The surface this nanobody covers combines a β-strand, the loop that follows it and a hydrophobic patch on a neighbouring helix. It belongs to a bacterial RNA-binding S4 domain-containing protein. All structures and binding outcomes here come from computation, and none has been measured.

Target sequence: MNVQHFELDREFITLDNLLKFLAIASSGGAAKVMVAEGLVKVNGEIEQRKTRKLRAGDVVRVHGGEEIHITGGVSPQ

Starting nanobody: QLQLVESGGGLVQAGGSMRLSCAASRNIANFPSGWHRQAPGKQRELVAKIYLGMTLYADSVKGRFTISRDNTKNTVYLQMNSLKVEDTAVYYCAAAESLETPPYWGQGTQVTVSS

Predicted starting complex, target first:
């Protein structure tokens, strides 16, 4: 398992943009298919919304691949 | 076309610090840049990546390494603190000119951490 730490400079990033930034999906279309097919979990649950907002504290798991821990961002509290 | 030149590598004692620089021949501000490393006999691995102020770090370097970018100088930096012998590797700069094409790579700079 390959753990990575993604530090936000803003309140959130959408799931599809995270997958593109990490080069896990080569395009927006690939990211959409990957998410729709249930290959991505957020906080232990399958996420099928490509525009899911990911904030500090969220954990993204790609089936057969990376585990990404979201940190940083605008101070929420 | 895009040319990347790494500098700053060398020999350092464990527990020490070192800063790597990667100068780009063209503006790279709008696309991801990063650092990878390859130790002898191992596969190249991601170290850190930066895009629009958002950063990504491998678990093995989190809290010890900091990636940053100075867009006025087209330069990407990797500040390496609390260096360990296992950080010994050739460090490669990578930068993209689009989100859909493979990145360009630098020639690599050797970092050697002695105990």
């Amino acid at each position: 398992m390959n753990v990575q730490h993604f530090e936000l400079d803003r309140e959130f990033i959408t799931l599809d943009n995270l997958l593109k930034f990490l080069a896990i999906a080569s395009s927006g279309g690939a990211a959409k298919v990957m998410v729709a097919e249930g290959l991505v979990k957020v906080n232990g649950e399958i996420e099928q919304r490509k525009t899911r907002k990911l904030r500090a504290g969220d954990v993204v798991r790609v089936h057969g691949g990376e585990e990404i821990h979201i940190t940083g961002g605008v101070s929420p509290q | 076309q895009l040319q990347l030149v790494e500098s700053g590598g060398g020999l350092v004692q464990a527990g020490g610090s070192m800063r790597l620089s990667c100068a780009a021949s063209r503006n790279i501000a709008n696309f991801p840049s990063g650092w990878h490393r390859q130790a002898p006999g191992k596969q190249r691995e991601l170290v850190a990546k930066i895009y629009l102020g958002m950063t990504l770090y491998a678990d093995s370097v989190k809290g010890r390494f900091t990636i940053s970018r100075d867009n006025t100088k087209n330069t990407v930096y990797l500040q390496m603190n609390s260096l360990k012998v296992e950080d010994t590797a050739v460090y490669y700069c990578a930068a993209a000119e689009s989100l859909e094409t493979p990145p360009y790579w630098g020639q690599g700079t050797q970092v050697t951490v002695s105990s």

Residues are numbered sequentially along each chain, not by an antibody scheme. In the starting model, binder residues T55, Y57 and D59 form backbone hydrogen bonds with target E7, H5 and V3, while CDR2 side chains reach toward the target's loop and helix. Each mutant is built on and compared with the current lead, initially the starting nanobody.

Can I order Y51I without worrying about losing binding?

Prediction: No, binding likely drops sharply. In CDR2, Y51 rests against F21 on the target's helix, and with isoleucine the nanobody cannot be placed reliably. A contact between aromatic rings may be hard to replace with an aliphatic side chain.

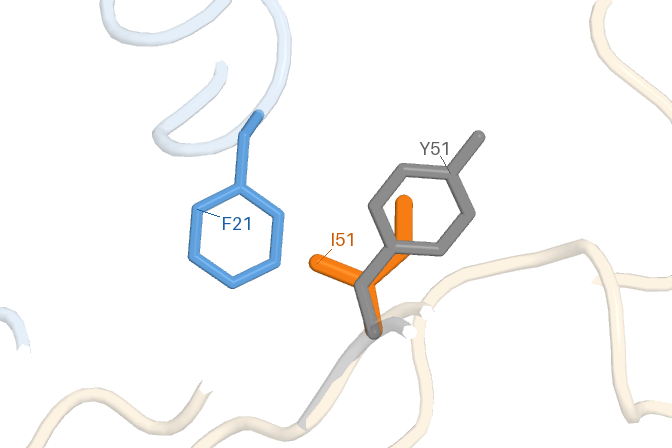
Y51I near target F21, overlaid on the earlier pose, with the old side chain gray, the new one orange and the target residue blue. Each close-up shows one of several predicted models, with close polar atoms joined by dashes; a bond that most other predictions lack is treated as absent in the text.

If M54L were built, would it beat the current lead?

Prediction: Probably not; it would fall far short. M54, also in CDR2, nestles among target F6, L8, D9, R10 and I13, whereas the mutant has no dependable binding mode. Leucine is hydrophobic too, so methionine's flexible, unbranched shape probably matters.

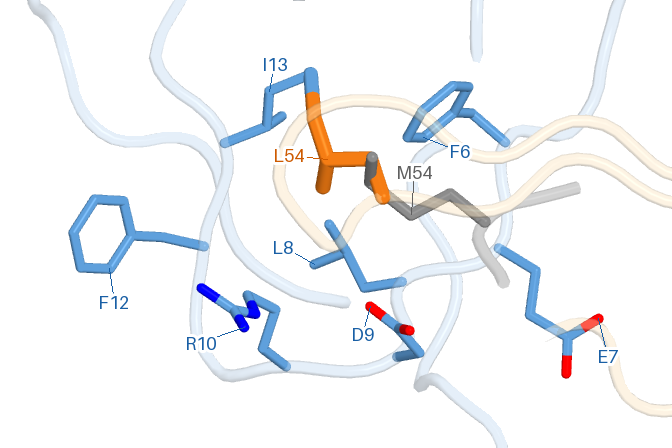
M54L among target F6, L8, R10 and I13.

Does Y57Q leave the nanobody binding better or worse?

Prediction: Neither; binding looks about equal, and the lead keeps its tyrosine. Glutamine at this CDR2 position loses the ring's contact with target E7 but retains the backbone hydrogen bond to target H5. The ring itself seems to add little.

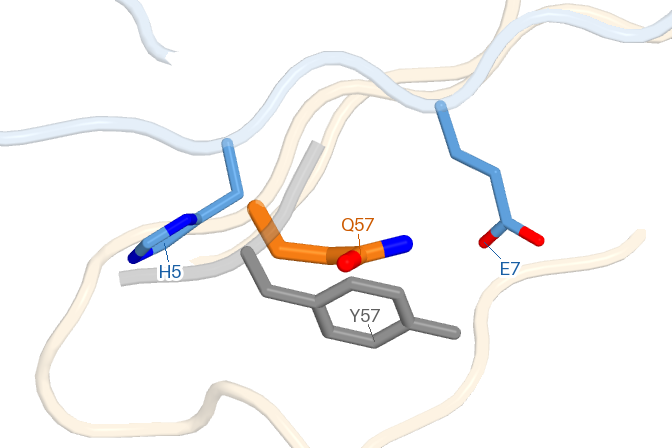
Y57Q beside target H5 and E7.

Can I make L56N and expect to keep binding?

Prediction: No, a large loss is likely. L56 in CDR2 lies against target Q4, F6, F21 and L22, and no convincing complex emerges with asparagine. Burying an amide on this mostly hydrophobic patch probably costs hydrogen bonds to water that the target cannot repay.

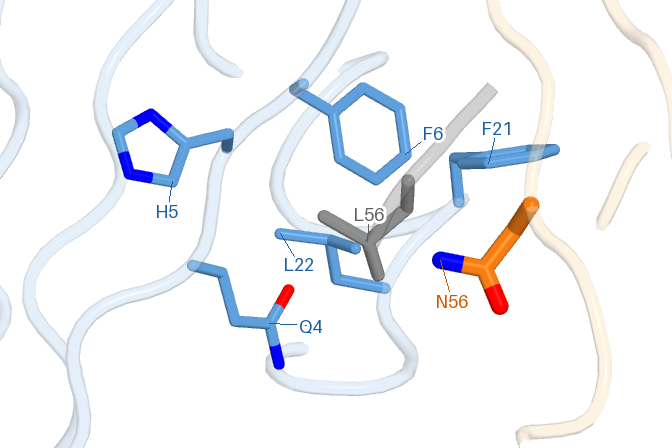
L56N facing target Q4, F6, F21 and L22.

Would M54Q/Y57L outdo the current lead?

Prediction: Probably not; it would trail badly. In the lead, M54 sits between the target's strand and loop, and Y57 meets target H5 and E7. The mutant's placement is too uncertain to show new contacts. A polar group at binder position 54 is a plausible cause, but neither edit is tested alone.

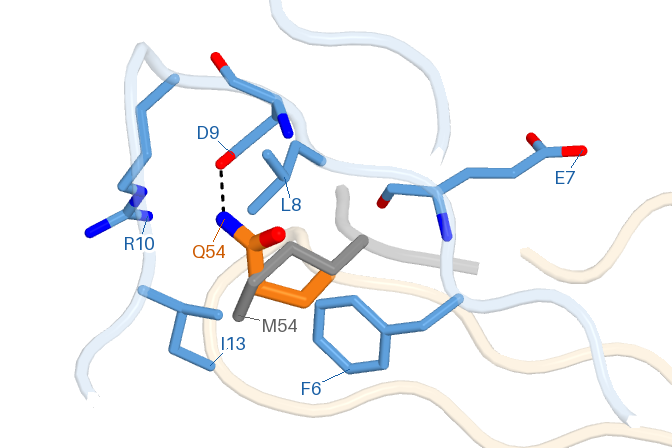
The M54Q edit near target F6, L8, R10 and I13.

Is binding better or worse with S33A/L52D?

Prediction: Better, and this mutant becomes the current lead. In CDR2, D52 keeps the hydrogen bond from its backbone to target R10 and adds a salt bridge to that arginine. Position 33 in CDR1 has no lasting target contact as serine or alanine. The charge pair is an appealing explanation, although the gain belongs to both edits together.

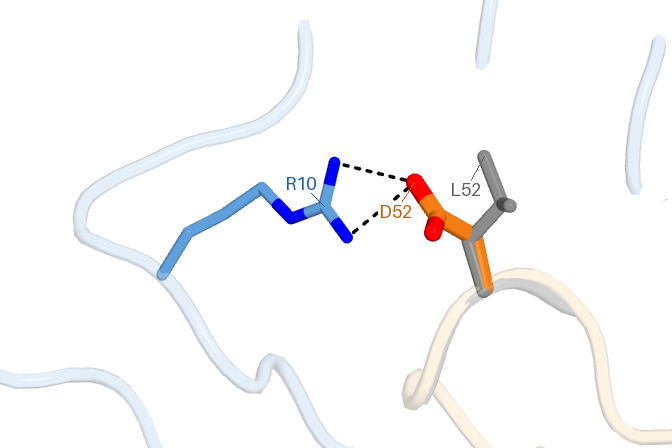
The L52D edit beside target R10.

Could I order M54R without putting binding at risk?

Prediction: No, binding should fall steeply. The lead's M54 touches target F6, L8, R10 and I13, while arginine leaves the complex unresolved. It would bring a positive charge among hydrophobic side chains and close to target R10, both likely unfavorable.

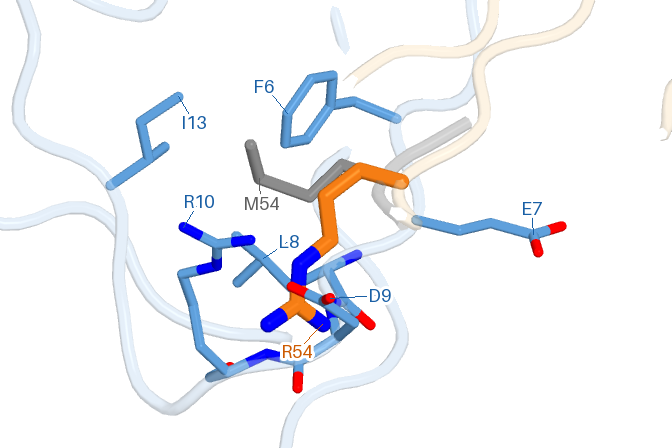
M54R overlaid on the earlier pose, near target F6, L8, R10 and I13.

Assuming L56I were built, would it bind better than the current lead?

Prediction: Probably not; it would fall short. Isoleucine reaches target Q4, F6, F21 and L22 just as leucine does, so the contacts do not explain the loss. The patch may be sensitive to side-chain shape.

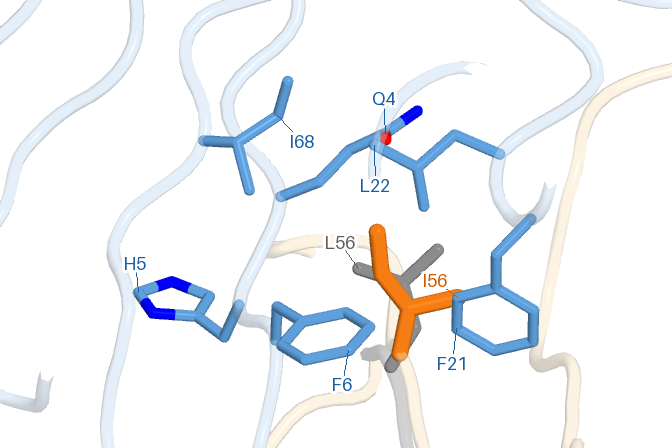
L56I against target Q4, F6, F21 and L22.

With M54T, does the nanobody bind the target better or worse than the current lead does?

Prediction: Much worse. Methionine's contacts with target F6, L8, R10 and I13 give way to an uncertain placement. Threonine is short, branched and polar, and presumably cannot fill the same hollow.

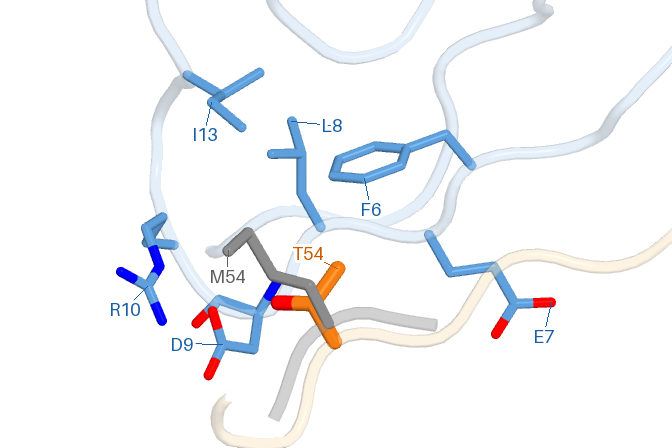
M54T overlaid on the earlier pose, with target F6, L8, R10 and I13.

Is Y51Q/L56Q safe to order if I want to preserve binding?

Prediction: No, binding likely drops a long way. Binder Y51 and L56 both touch target F21, with L56 also meeting target Q4, F6 and L22. The mutant has no trustworthy placement. Amides probably suit this greasy surface poorly, though each edit's share is unknown.

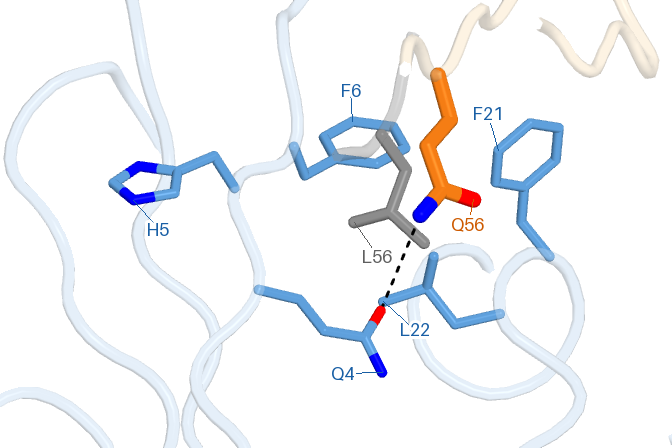
The L56Q edit near target Q4, F6, F21 and L22.

Would a P32V/D52R mutant beat the current lead?

Prediction: Probably not; it would bind less well. R52 retains the backbone hydrogen bond to target R10 but loses the salt bridge. V32 in CDR1 grazes target F21, where the lead's proline has no steady contact. Elsewhere, binder M54 trades target I13 for D9, and CDR3 residues L99 and E100 reach target F21 and K20, respectively. Repulsion between the arginines may outweigh those additions, but the paired edits leave the cause open.

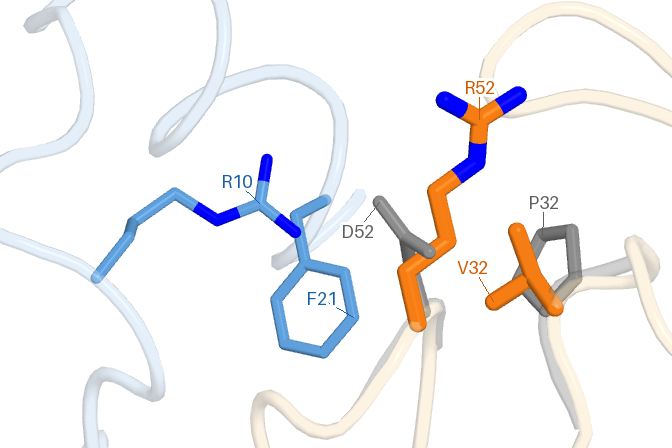
P32V/D52R with target R10 and F21.

Does T55S leave the nanobody binding better or worse?

Prediction: Better, so T55S joins S33A/L52D in the current lead. Serine at this CDR2 position preserves the backbone pairing with target E7 but lacks threonine's additional hydrogen bond to it. The contacts do not account for the gain.

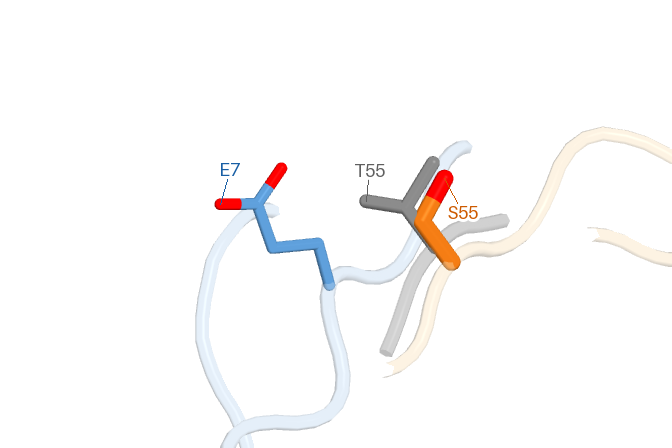
T55S beside target E7.

Can I introduce Y57E without sacrificing binding?

Prediction: No, expect a large drop. Y57 pairs with the backbone of target H5 and leans on target E7, whereas the mutant finds no reliable fit. Since the similarly sized glutamine is tolerated here, the likely problem is a negative charge next to that of E7.

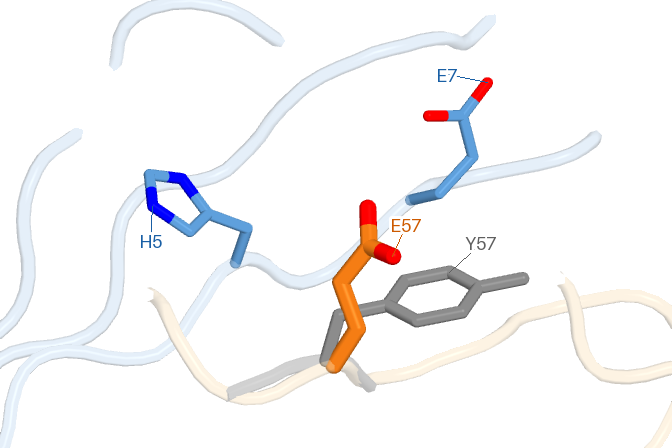
Y57E near target H5 and E7.

If K49V were made, would it overtake the current lead?

Prediction: Probably not; it would lag behind. K49 in CDR2 touches target F21 and hydrogen-bonds to its backbone. Valine loses that bond while contacting target F21, I24 and A25. Binder L46 also gains target Q4 and A25, and Y51 gains target K20, but L56 loses target L22 and framework K62 loses its salt bridge to target E7. The lysine's hydrogen bond may help hold the interface in alignment.

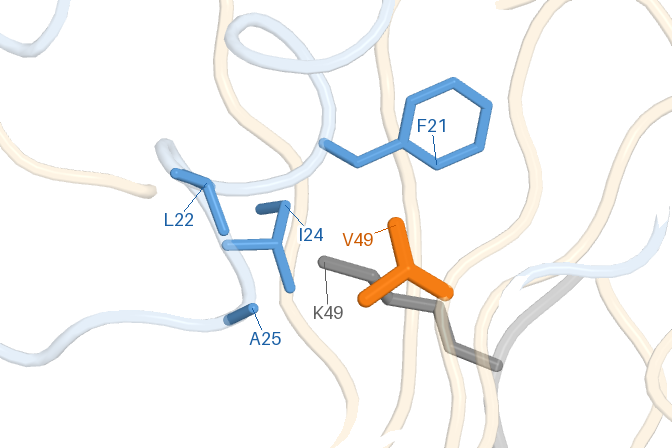
K49V with target F21, L22, I24 and A25.

Is P32V/M54L better or worse at binding than the current lead?

Prediction: Far worse. Binder position 32 makes no persistent contact before or after. L54 still meets target F6, L8 and R10 but misses I13, which methionine reaches. Given the earlier result for M54L alone, leucine is the likelier cause.

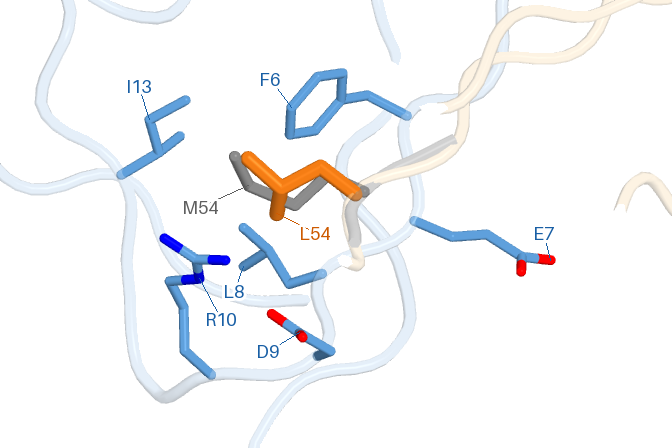
The M54L edit with target F6, L8, R10 and I13.

Can I order L56V without worrying about weaker binding?

Prediction: Yes, binding should improve greatly, and L56V enters the current lead. Valine keeps target F6, F21 and L22 and lets go of Q4, while binder E100 gains a hydrogen bond to the backbone of target G28. A smaller hydrophobic side chain may let the nanobody settle more snugly, which would fit the losses with bulkier isoleucine and the polar amides.

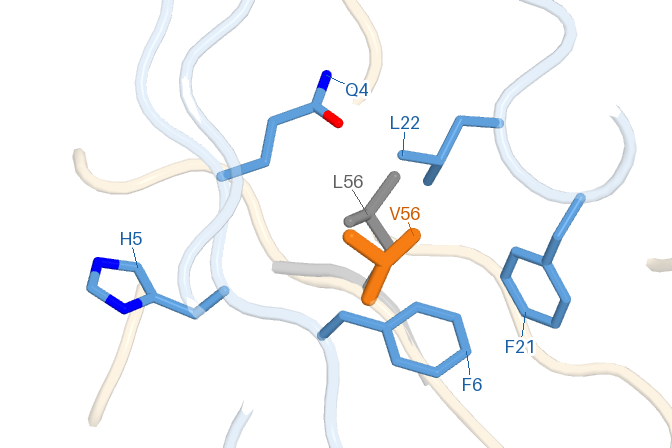
L56V beside target Q4, F6, F21 and L22.

Assuming Y51V were built, would it beat the current lead?

Prediction: Probably not; it would fall far behind. Valine touches target F21 as tyrosine does, so the contact partner alone explains nothing. Together with Y51I, the result suggests that a small branched side chain cannot stand in for the broad ring.

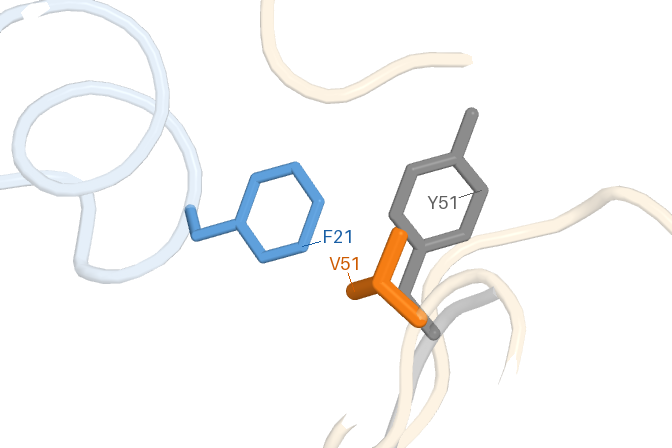
Y51V next to target F21.

Does G53N/M54W leave the nanobody binding better or worse?

Prediction: Much worse, and the lead is unchanged. In CDR2, G53 only brushes target D9, while M54 now contacts target F6, L8, R10, I13 and F21. The mutant cannot be positioned with confidence. Tryptophan may be too bulky, or the loop may need glycine's flexibility; this pair cannot separate the two.

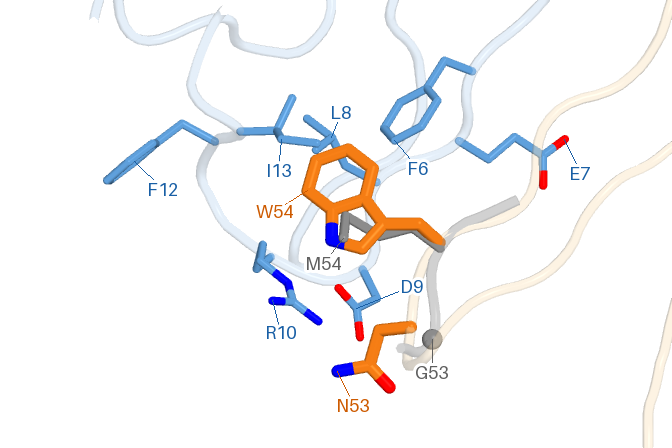
G53N/M54W overlaid on the earlier pose, near target F6, L8, D9, R10 and I13.

The best design overall carries S33A/L52D/T55S/L56V. It has a confidently modelled interface and is predicted to bind far better than the starting nanobody.

Final sequence: QLQLVESGGGLVQAGGSMRLSCAASRNIANFPAGWHRQAPGKQRELVAKIYDGMSVYADSVKGRFTISRDNTKNTVYLQMNSLKVEDTAVYYCAAAESLETPPYWGQGTQVTVSS

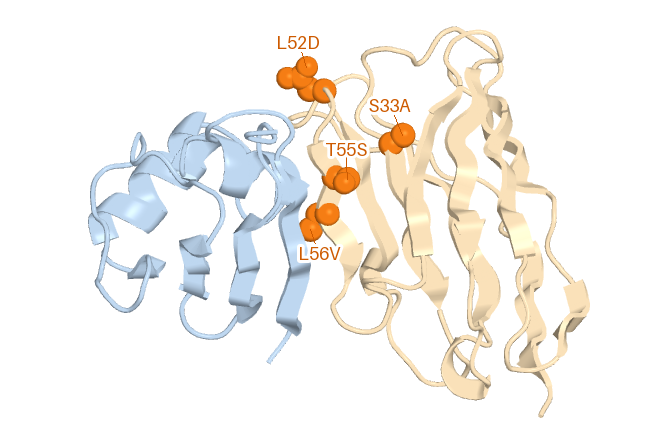
The whole final complex, with the target pale blue, the binder pale orange and side chains that differ from the start as orange spheres.

For this target, the predictions favor a closely fitted hydrophobic centre in CDR2. That means tyrosine at binder position 51 against target F21, flexible methionine at 54 reaching target F6, L8 and I13, and compact valine at 56 against target F6, F21 and L22. Alongside it, binder positions 55, 57 and 59 pair with the target strand through their backbones. Serine is preferred to threonine at 55, and either tyrosine or glutamine serves at 57.

Around that centre, the favored design supplies polar partners. Binder K49 bonds to the backbone of target F21, and binder D52, K62 and E100 form salt bridges with target R10, E7 and K20, respectively, although no mutant isolates the value of those bridges. The predictions argue against replacing the binder's Y51, M54 or K49, against polar side chains or isoleucine at 56, and against placing like charges beside target E7 or, less certainly, R10.